# Shaping a minibinder against a bacterial bAvd-like protein

A tryptophan on a helix marks the binding site on this target, a bacterial bAvd-like domain-containing protein. Around it lie arginines, a few hydrophobic side chains and a polar stretch where a loop enters another helix.

Target sequence: MSELSIIQKTYDLLKWYIPILNRLPKDFRFSLGSRMSDVLYGLLENLLRARYAKDKTPILETLSGELNVLMYQTRLLHDFELISTQRYEFASQLLDDLGHELGGWLKQQSQQKKR

Starting 66-residue minibinder: MHEGLREAFRQEAAAVRAGSQLSGAASDALFARLSPEEREIFRRYLKEDPEDEEDVERLMAELLSQ

Computed backbone of the complex, before any changes:
Amino acid sequence: MSELSIIQKTYDLLKWYIPILNRLPKDFRFSLGSRMSDVLYGLLENLLRARYAKDKTPILETLSGELNVLMYQTRLLHDFELISTQRYEFASQLLDDLGHELGGWLKQQSQQKKR
Amino acid sequence: MHEGLREAFRQEAAAVRAGSQLSGAASDALFARLSPEEREIFRRYLKEDPEDEEDVERLMAELLSQ
Repeated sequence: MSELSIIQKTYDLLKWYIPILNRLPKDFRFSLGSRMSDVLYGLLENLLRARYAKDKTPILETLSGELNVLMYQTRLLHDFELISTQRYEFASQLLDDLGHELGGWLKQQSQQKKR
Repeated sequence: MHEGLREAFRQEAAAVRAGSQLSGAASDALFARLSPEEREIFRRYLKEDPEDEEDVERLMAELLSQ
């Protein structure tokens, strides 16, 4: 698993997702949309911080939780009929792929940091 | 030949020009009327979601010329 691959995929997810969130109906744009935007930007920020951290495990565990938050928020968008089924499937698959890559990075960190 | 796809793109472009986007339900309804070939082209649009109306129109022209 490559740190650059996870960062690149997260960057691409932001480029795709942020415009969609900014074009939501106003009842959702400044509520669910704003919350999702904060999570998305936080993912990229924390991935970049993880590269510099001596102990990466706490940051990576936080990122794993934030991906799960995004999965549920993405499902809410679809349940509210705010995104199409095709967009939902694309986002869900991309988030799932990121979760697997992050899990691999976490496993690698725990193997390296024997306690 | 791509009559359903052109209609889907017109509706997407109109929504983007209004600073909006089609609801999930409206997009799904348009998608359901497309042929398998048209659906694949429309999926590419949905993954490339342009930031402004000029980019939307350019992408649509490129995809339709394939």

The structures and all effects on binding are a prediction model's plausible estimates, and none has been measured.

At the start, binder loop residues Q21 and D49 meet target I20 and R23, with D49 also reaching target R87. Binder helix 2 runs past target E81 and S84 to Q86, while helix 3 meets target W16, Q86, R87 and F90. Each variant is made from the incumbent, the best design so far, and compared with it. Residues belong to the binder unless marked as the target's.

## 1. Q21H and E51I

Problem: What do the loop changes Q21H and E51I do?

Solution: Predicted binding is greatly reduced, and no reliable pose emerges. Q21 rests against target I20 and R23 and hydrogen-bonds to the former's backbone, whereas E51 only grazes target R23. A rigid histidine may fit poorly, but the changes cannot be separated.

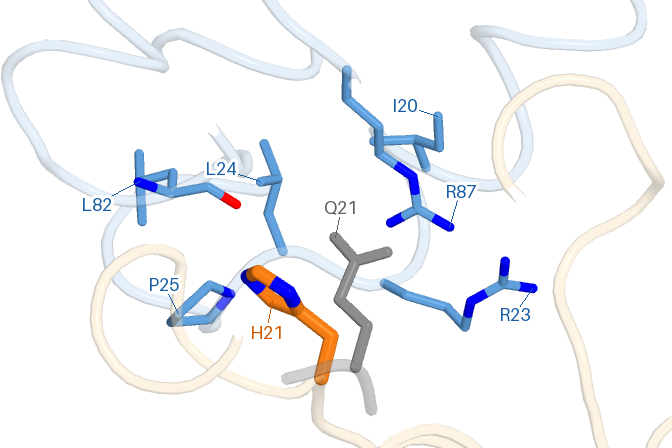
Q21H laid onto the incumbent's pose near target I20 and R23, with the old side chain gray, the new one orange and target residues blue. In every panel, a dashed line is a polar contact in that particular model; some don't hold up in repeat predictions, and the text doesn't count them.

## 2. S20D, D28L and R43T

Problem: How does loop change S20D fare with D28L in helix 2 and R43T in helix 3?

Solution: The variant scores far below the incumbent, and its placement is uncertain. Leucine cannot supply D28's hydrogen bonds to target T85, and threonine is probably too short for R43's bond to target Q86. Either loss could matter, as could the new charge at position 20.

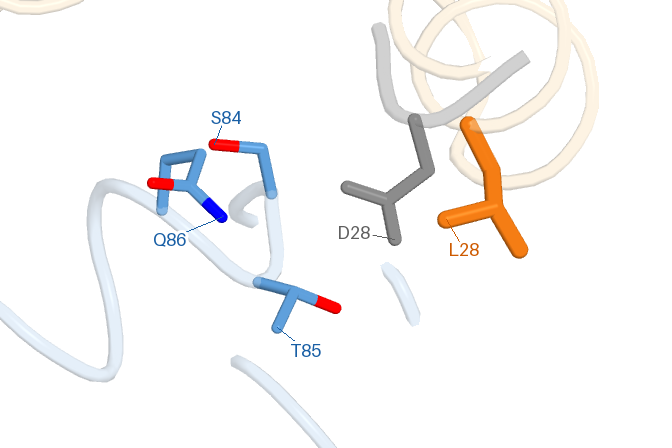
D28L laid onto the incumbent's pose beside target S84, T85 and Q86.

## 3. F31Y

Problem: Does adding a hydroxyl in helix 2, through F31Y, matter?

Solution: The predicted effect is positive, and F31Y is carried forward. Both rings lie against target Q86, and R43 now packs there too. No hydrogen bond appears for the hydroxyl, so the benefit may come from adjusted packing.

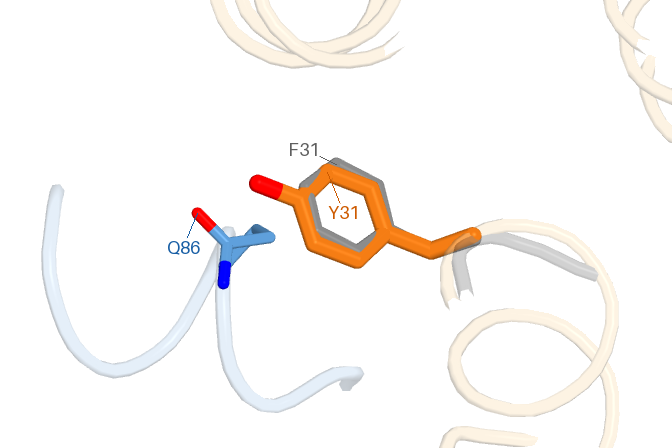
F31Y beside target Q86.

## 4. Q21S and R43I

Problem: What follows from Q21S in the loop and R43I in helix 3?

Solution: The modelled interface deteriorates. S21 loses glutamine's hold on target I20 and only brushes target R23, while I43 still meets target Q86. The S20 backbone gains a hydrogen bond to target R23, but D49 loses its salt bridges and D28 its packing on target T85. Serine may be too short, though neither change is isolated.

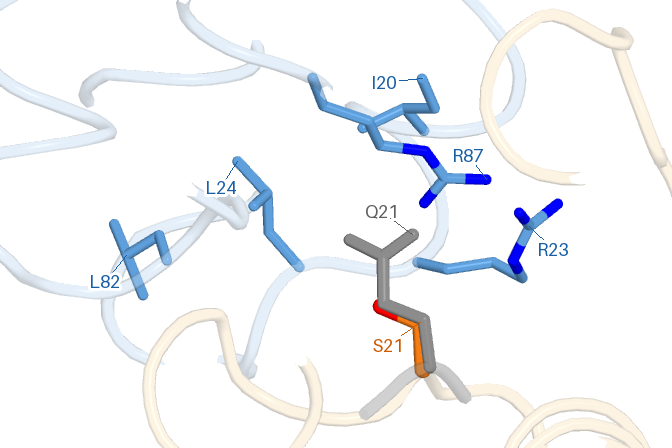
Q21S near target I20, R23 and R87.

## 5. G24I

Problem: How does helix 2 respond to G24I?

Solution: The change is predicted to be strongly deleterious. G24 forms a backbone-to-backbone hydrogen bond with target E81, and with isoleucine the binder finds no dependable pose. So close an approach probably leaves no room for a branched side chain.

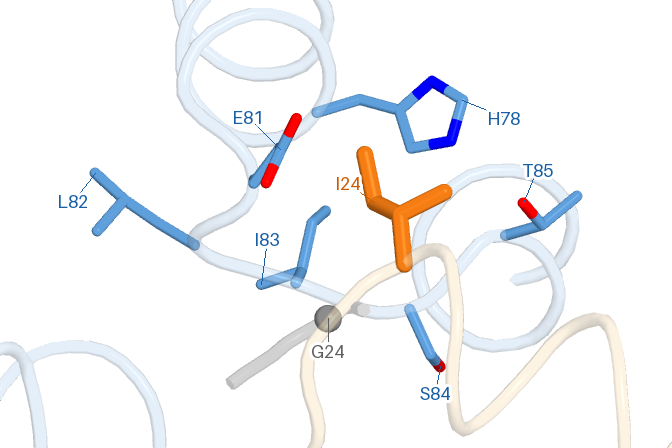
G24I near target E81, L82 and I83.

## 6. D28Q and Y31S

Problem: What happens when helix 2 takes both D28Q and Y31S?

Solution: The predicted effect is sharply negative, leaving the binding mode unresolved. Glutamine replaces the short carboxylate that bonds to target T85, and serine removes the ring lying on target Q86. Either could be responsible.

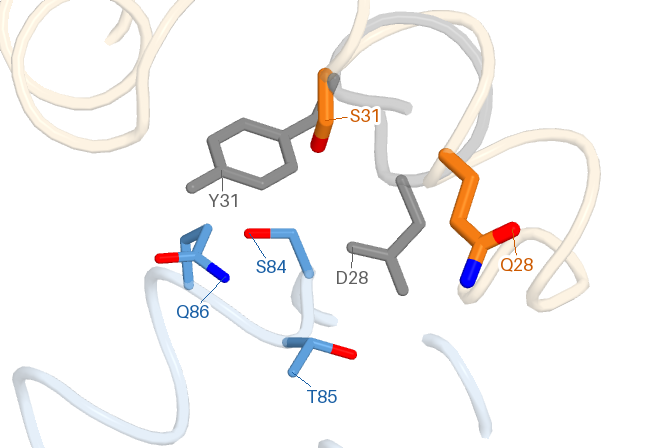
D28Q and Y31S laid onto the incumbent's pose by target S84, T85 and Q86.

## 7. L22H and G24D

Problem: Where does loop change L22H rank when paired with G24D in helix 2?

Solution: The pair scores far below the incumbent, without a trustworthy pose. L22 has only a glancing contact with target L82. Aspartate could crowd the backbone contact at position 24 and repel target E81, although L22H may contribute.

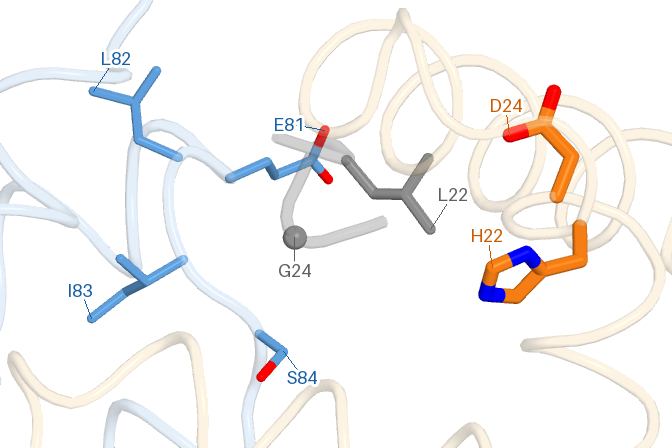
G24D and L22H laid onto the incumbent's pose near target E81 and L82.

## 8. S27E

Problem: What does S27E, a longer and acidic side chain in helix 2, do?

Solution: Predicted binding is greatly improved, and S27E joins the incumbent. Serine scarcely reaches target S84. Glutamate hydrogen-bonds to it, packs against it and target R87, and forms a salt bridge with that arginine. Both length and charge appear to suit this spot.

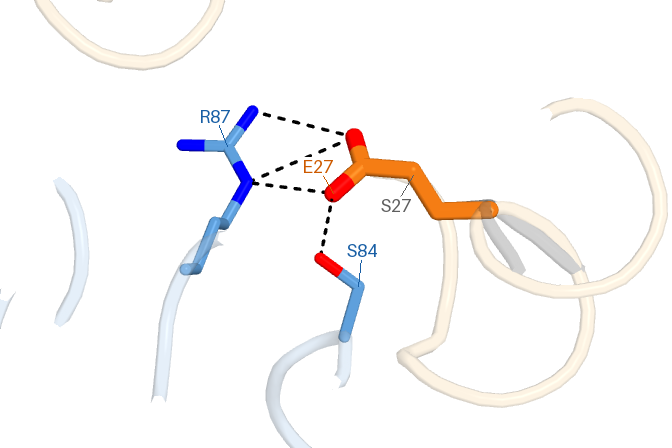
S27E beside target S84 and R87.

## 9. Q21G, K47P and D49S

Problem: How do loop changes Q21G and D49S combine with K47P in helix 3?

Solution: The modelled interface deteriorates severely, and no pose is convincing. The changes remove side chains that meet target R23 (Q21), target F90 (K47) and target R23 and R87 (D49). Proline may also distort the helix, but no single cause can be assigned.

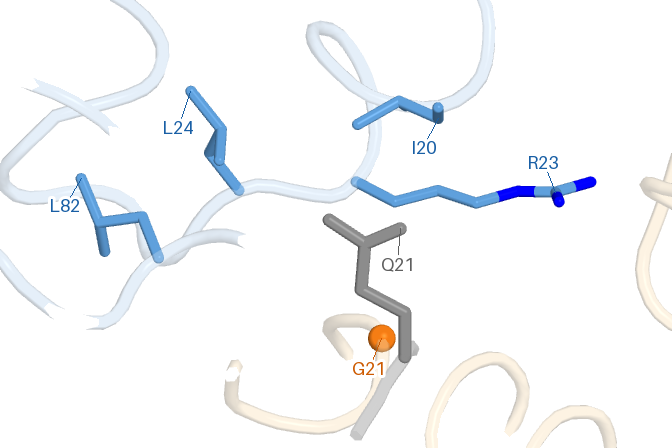
Q21G near target I20 and R23.

## 10. Y31Q

Problem: What comes of exchanging a ring for an amide in helix 2, with Y31Q?

Solution: Predicted binding is much reduced. Y31 leans on target Q86, whereas the glutamine variant cannot be placed reliably. This lone change suggests that the broad aromatic surface matters, even against a polar partner.

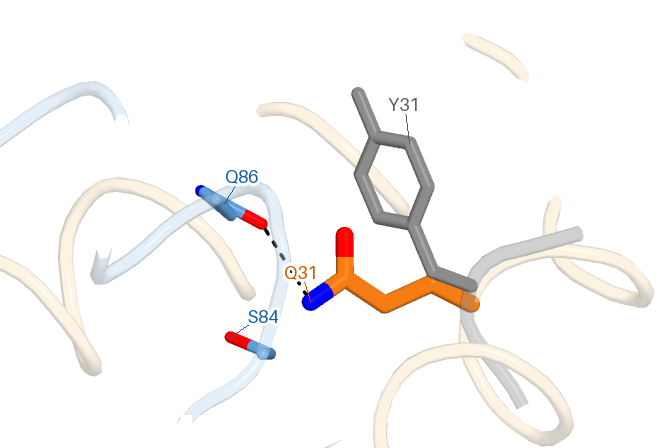
Y31Q near target S84 and Q86.

## 11. D28E

Problem: Does D28E, which lengthens an acid in helix 2, make a difference?

Solution: Its predicted effect is strongly negative. E28 still hydrogen-bonds to the backbone and side chain of target T85, but loses aspartate's packing on target S84 and T85. R43 also stops packing on target Q86. With charge preserved, the extra methylene probably spoils a close fit.

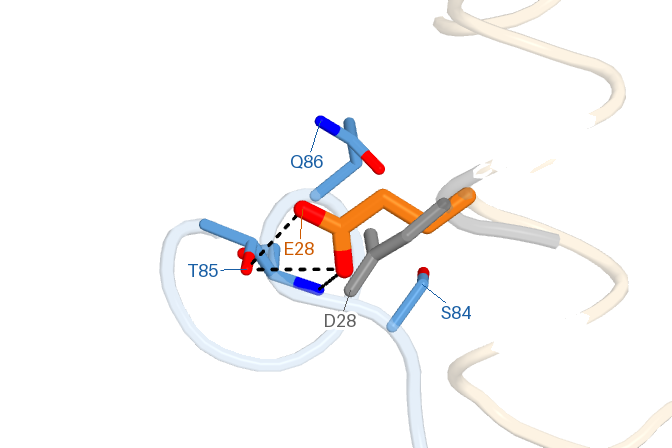
D28E beside target S84, T85 and Q86.

## 12. S20R and D49E

Problem: How do the loop changes S20R and D49E fare?

Solution: The variant scores above the incumbent and replaces it. E49 keeps the salt bridges to target R23 and R87 while shifting its packing from target I20 to target W16 and P19. R20, like serine, only skims target R23. The Q21 and P50 backbones gain hydrogen bonds to that arginine, though Q21 loses its bond to target I20 and E51 its packing on target P19. The rearrangement may explain the gain, which belongs to the pair.

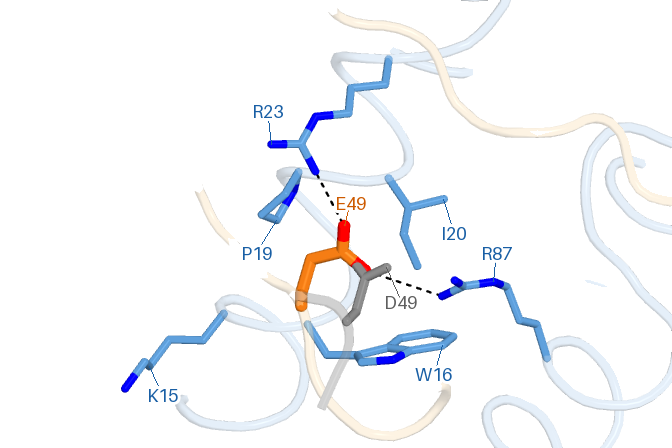
D49E among target W16, P19, R23 and R87.

## 13. G19I

Problem: What is the effect of G19I in the loop after helix 1?

Solution: It is predicted to be highly deleterious. Both residues make only faint contact with target R23 and R29, so the contacts do not explain this. The loop may need a backbone shape that glycine adopts more easily.

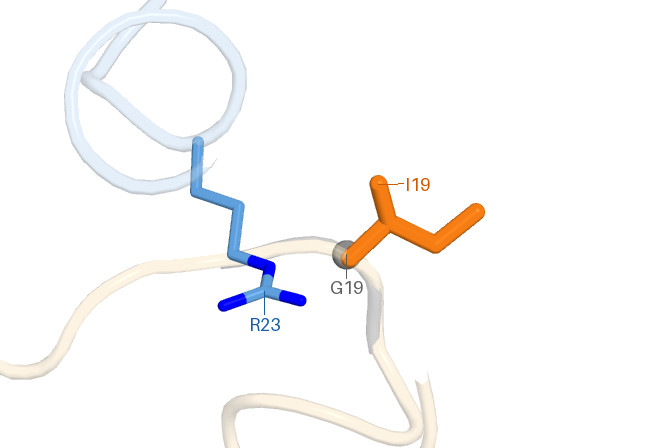
G19I near target R23.

## 14. V16L, R20Q and E49A

Problem: What results from V16L in helix 1 with loop changes R20Q and E49A?

Solution: The modelled interface improves, and all three are kept. L16 packs against target R23, which valine hardly reaches. A49 gives up the salt bridges and merely grazes target K15 and W16, and P50 loses its backbone bond to target R23. Leucine's packing may offset these losses, but it is not tested alone.

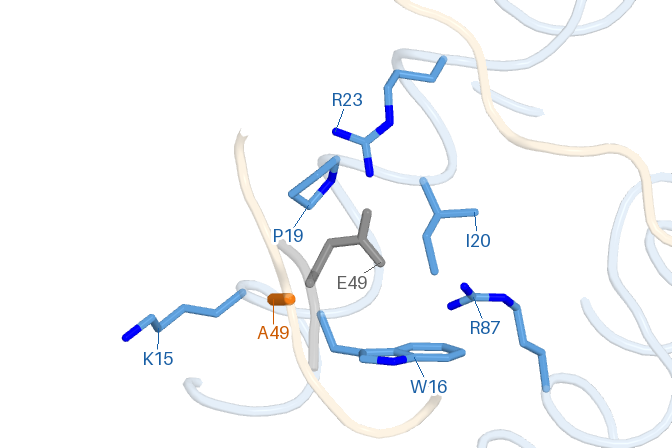
E49A near target K15, W16, R23 and R87.

## 15. E12W, G24Q and L46G

Problem: How does one change per helix, E12W, G24Q and L46G, turn out?

Solution: Predicted binding is greatly reduced, with no settled pose. The variant removes E12's salt bridge to target R87 and the L46 side chain that packs on target Q86 and R87. It also adds bulk at position 24, consistent with the G24I result, though any of these could contribute.

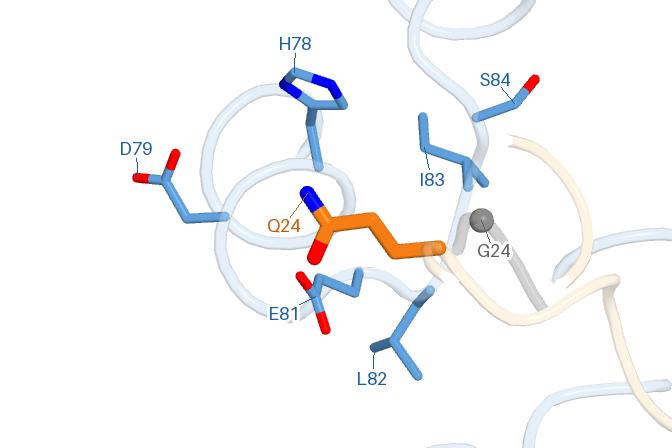
G24Q laid onto the incumbent's pose near target E81 and L82.

## 16. E40A

Problem: What does removing a charge from helix 3, with E40A, do?

Solution: The change is predicted to be about neutral, and the incumbent stays. Neither residue has a persistent contact with the target, which probably explains the indifference.

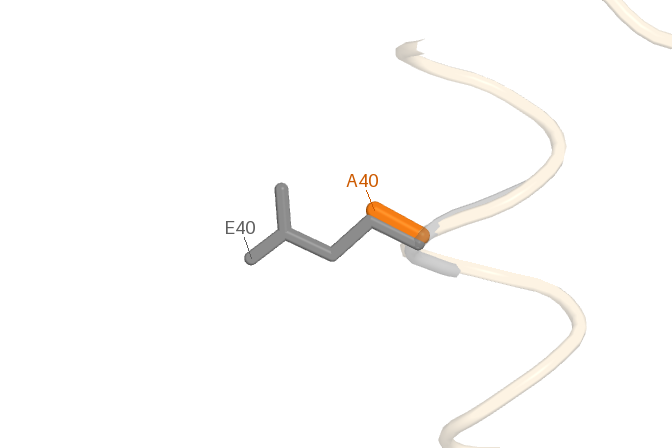
E40A, with no target residue close enough to draw.

## 17. Q21N, Y31F and K47S

Problem: Where does loop change Q21N rank alongside the helix changes Y31F and K47S?

Solution: Predicted binding is essentially unchanged, and none is kept. N21 still packs on target I20 and R23, and hydrogen-bonds to the former's backbone and to the arginine, in place of Q21's backbone-to-backbone bond. F31 stays on target Q86 and S47 on target F90, while R43 switches from packing on target Q86 to hydrogen bonding. The same partners remain engaged, though small effects could be cancelling.

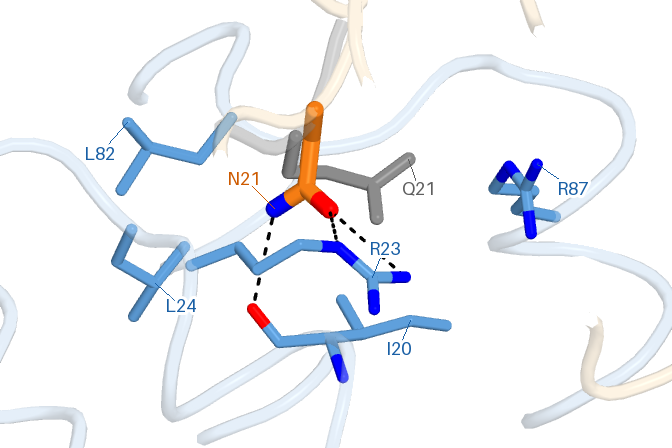
Q21N near target I20 and R23.

## 18. Q20F, Y31D and A49Y

Problem: What happens with loop changes Q20F and A49Y plus Y31D in helix 2?

Solution: The variant scores far below the incumbent and has no credible pose. Q20 and A49 only skim the target, while Y31 rests on target Q86. Losing that ring is a plausible cause given Y31Q, but the new loop aromatics may also interfere.

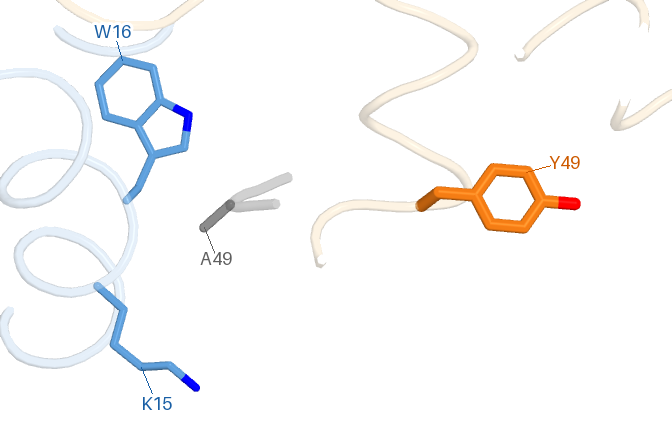
A49Y laid onto the incumbent's pose near target K15 and W16.

## What this target wants

The best design is variant 14, which scores far above the start and has a confidently predicted interface. Relative to the start, it carries V16L, S20Q, S27E, F31Y and D49A.

Final sequence: MHEGLREAFRQEAAALRAGQQLSGAAEDALYARLSPEEREIFRRYLKEAPEDEEDVERLMAELLSQ

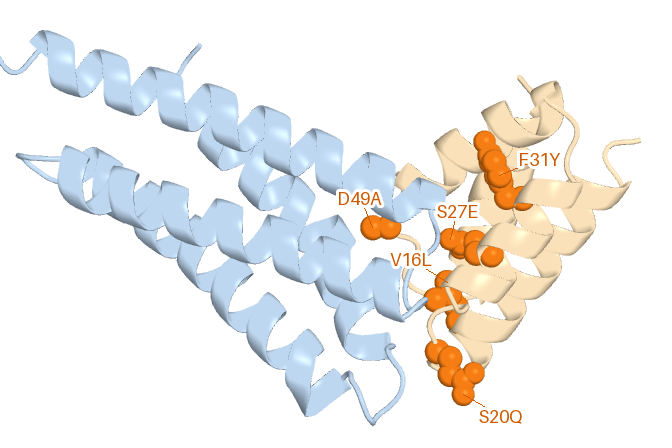
The final complex, with the target pale blue, the binder pale orange and side chains that differ from the start as orange spheres.

The predictions most clearly favor a closely fitted helix 2. It needs glycine at 24 beside the backbone of target E81, glutamate at 27 reaching target S84 and R87, aspartate at 28 against target S84 and T85, and an aromatic ring at 31 on target Q86. Tyrosine scores above phenylalanine when compared alone.

Around this core, the evidence comes from combined changes and is less certain. The favored design places leucine at 16 on target R23 and an amide at 21 by target I20 and R23, where either glutamine or asparagine appears to serve. E12 pairs with target R87, while R43, L46 and K47 cover target Q86, R87 and F90, and the L46 backbone bonds to target W16 and R87. An acid at 49 appears dispensable in this setting.

The predictions argue against bulk at glycines 19 and 24, against replacing D28 even with glutamate, and against trading the ring at 31 for a smaller polar side chain.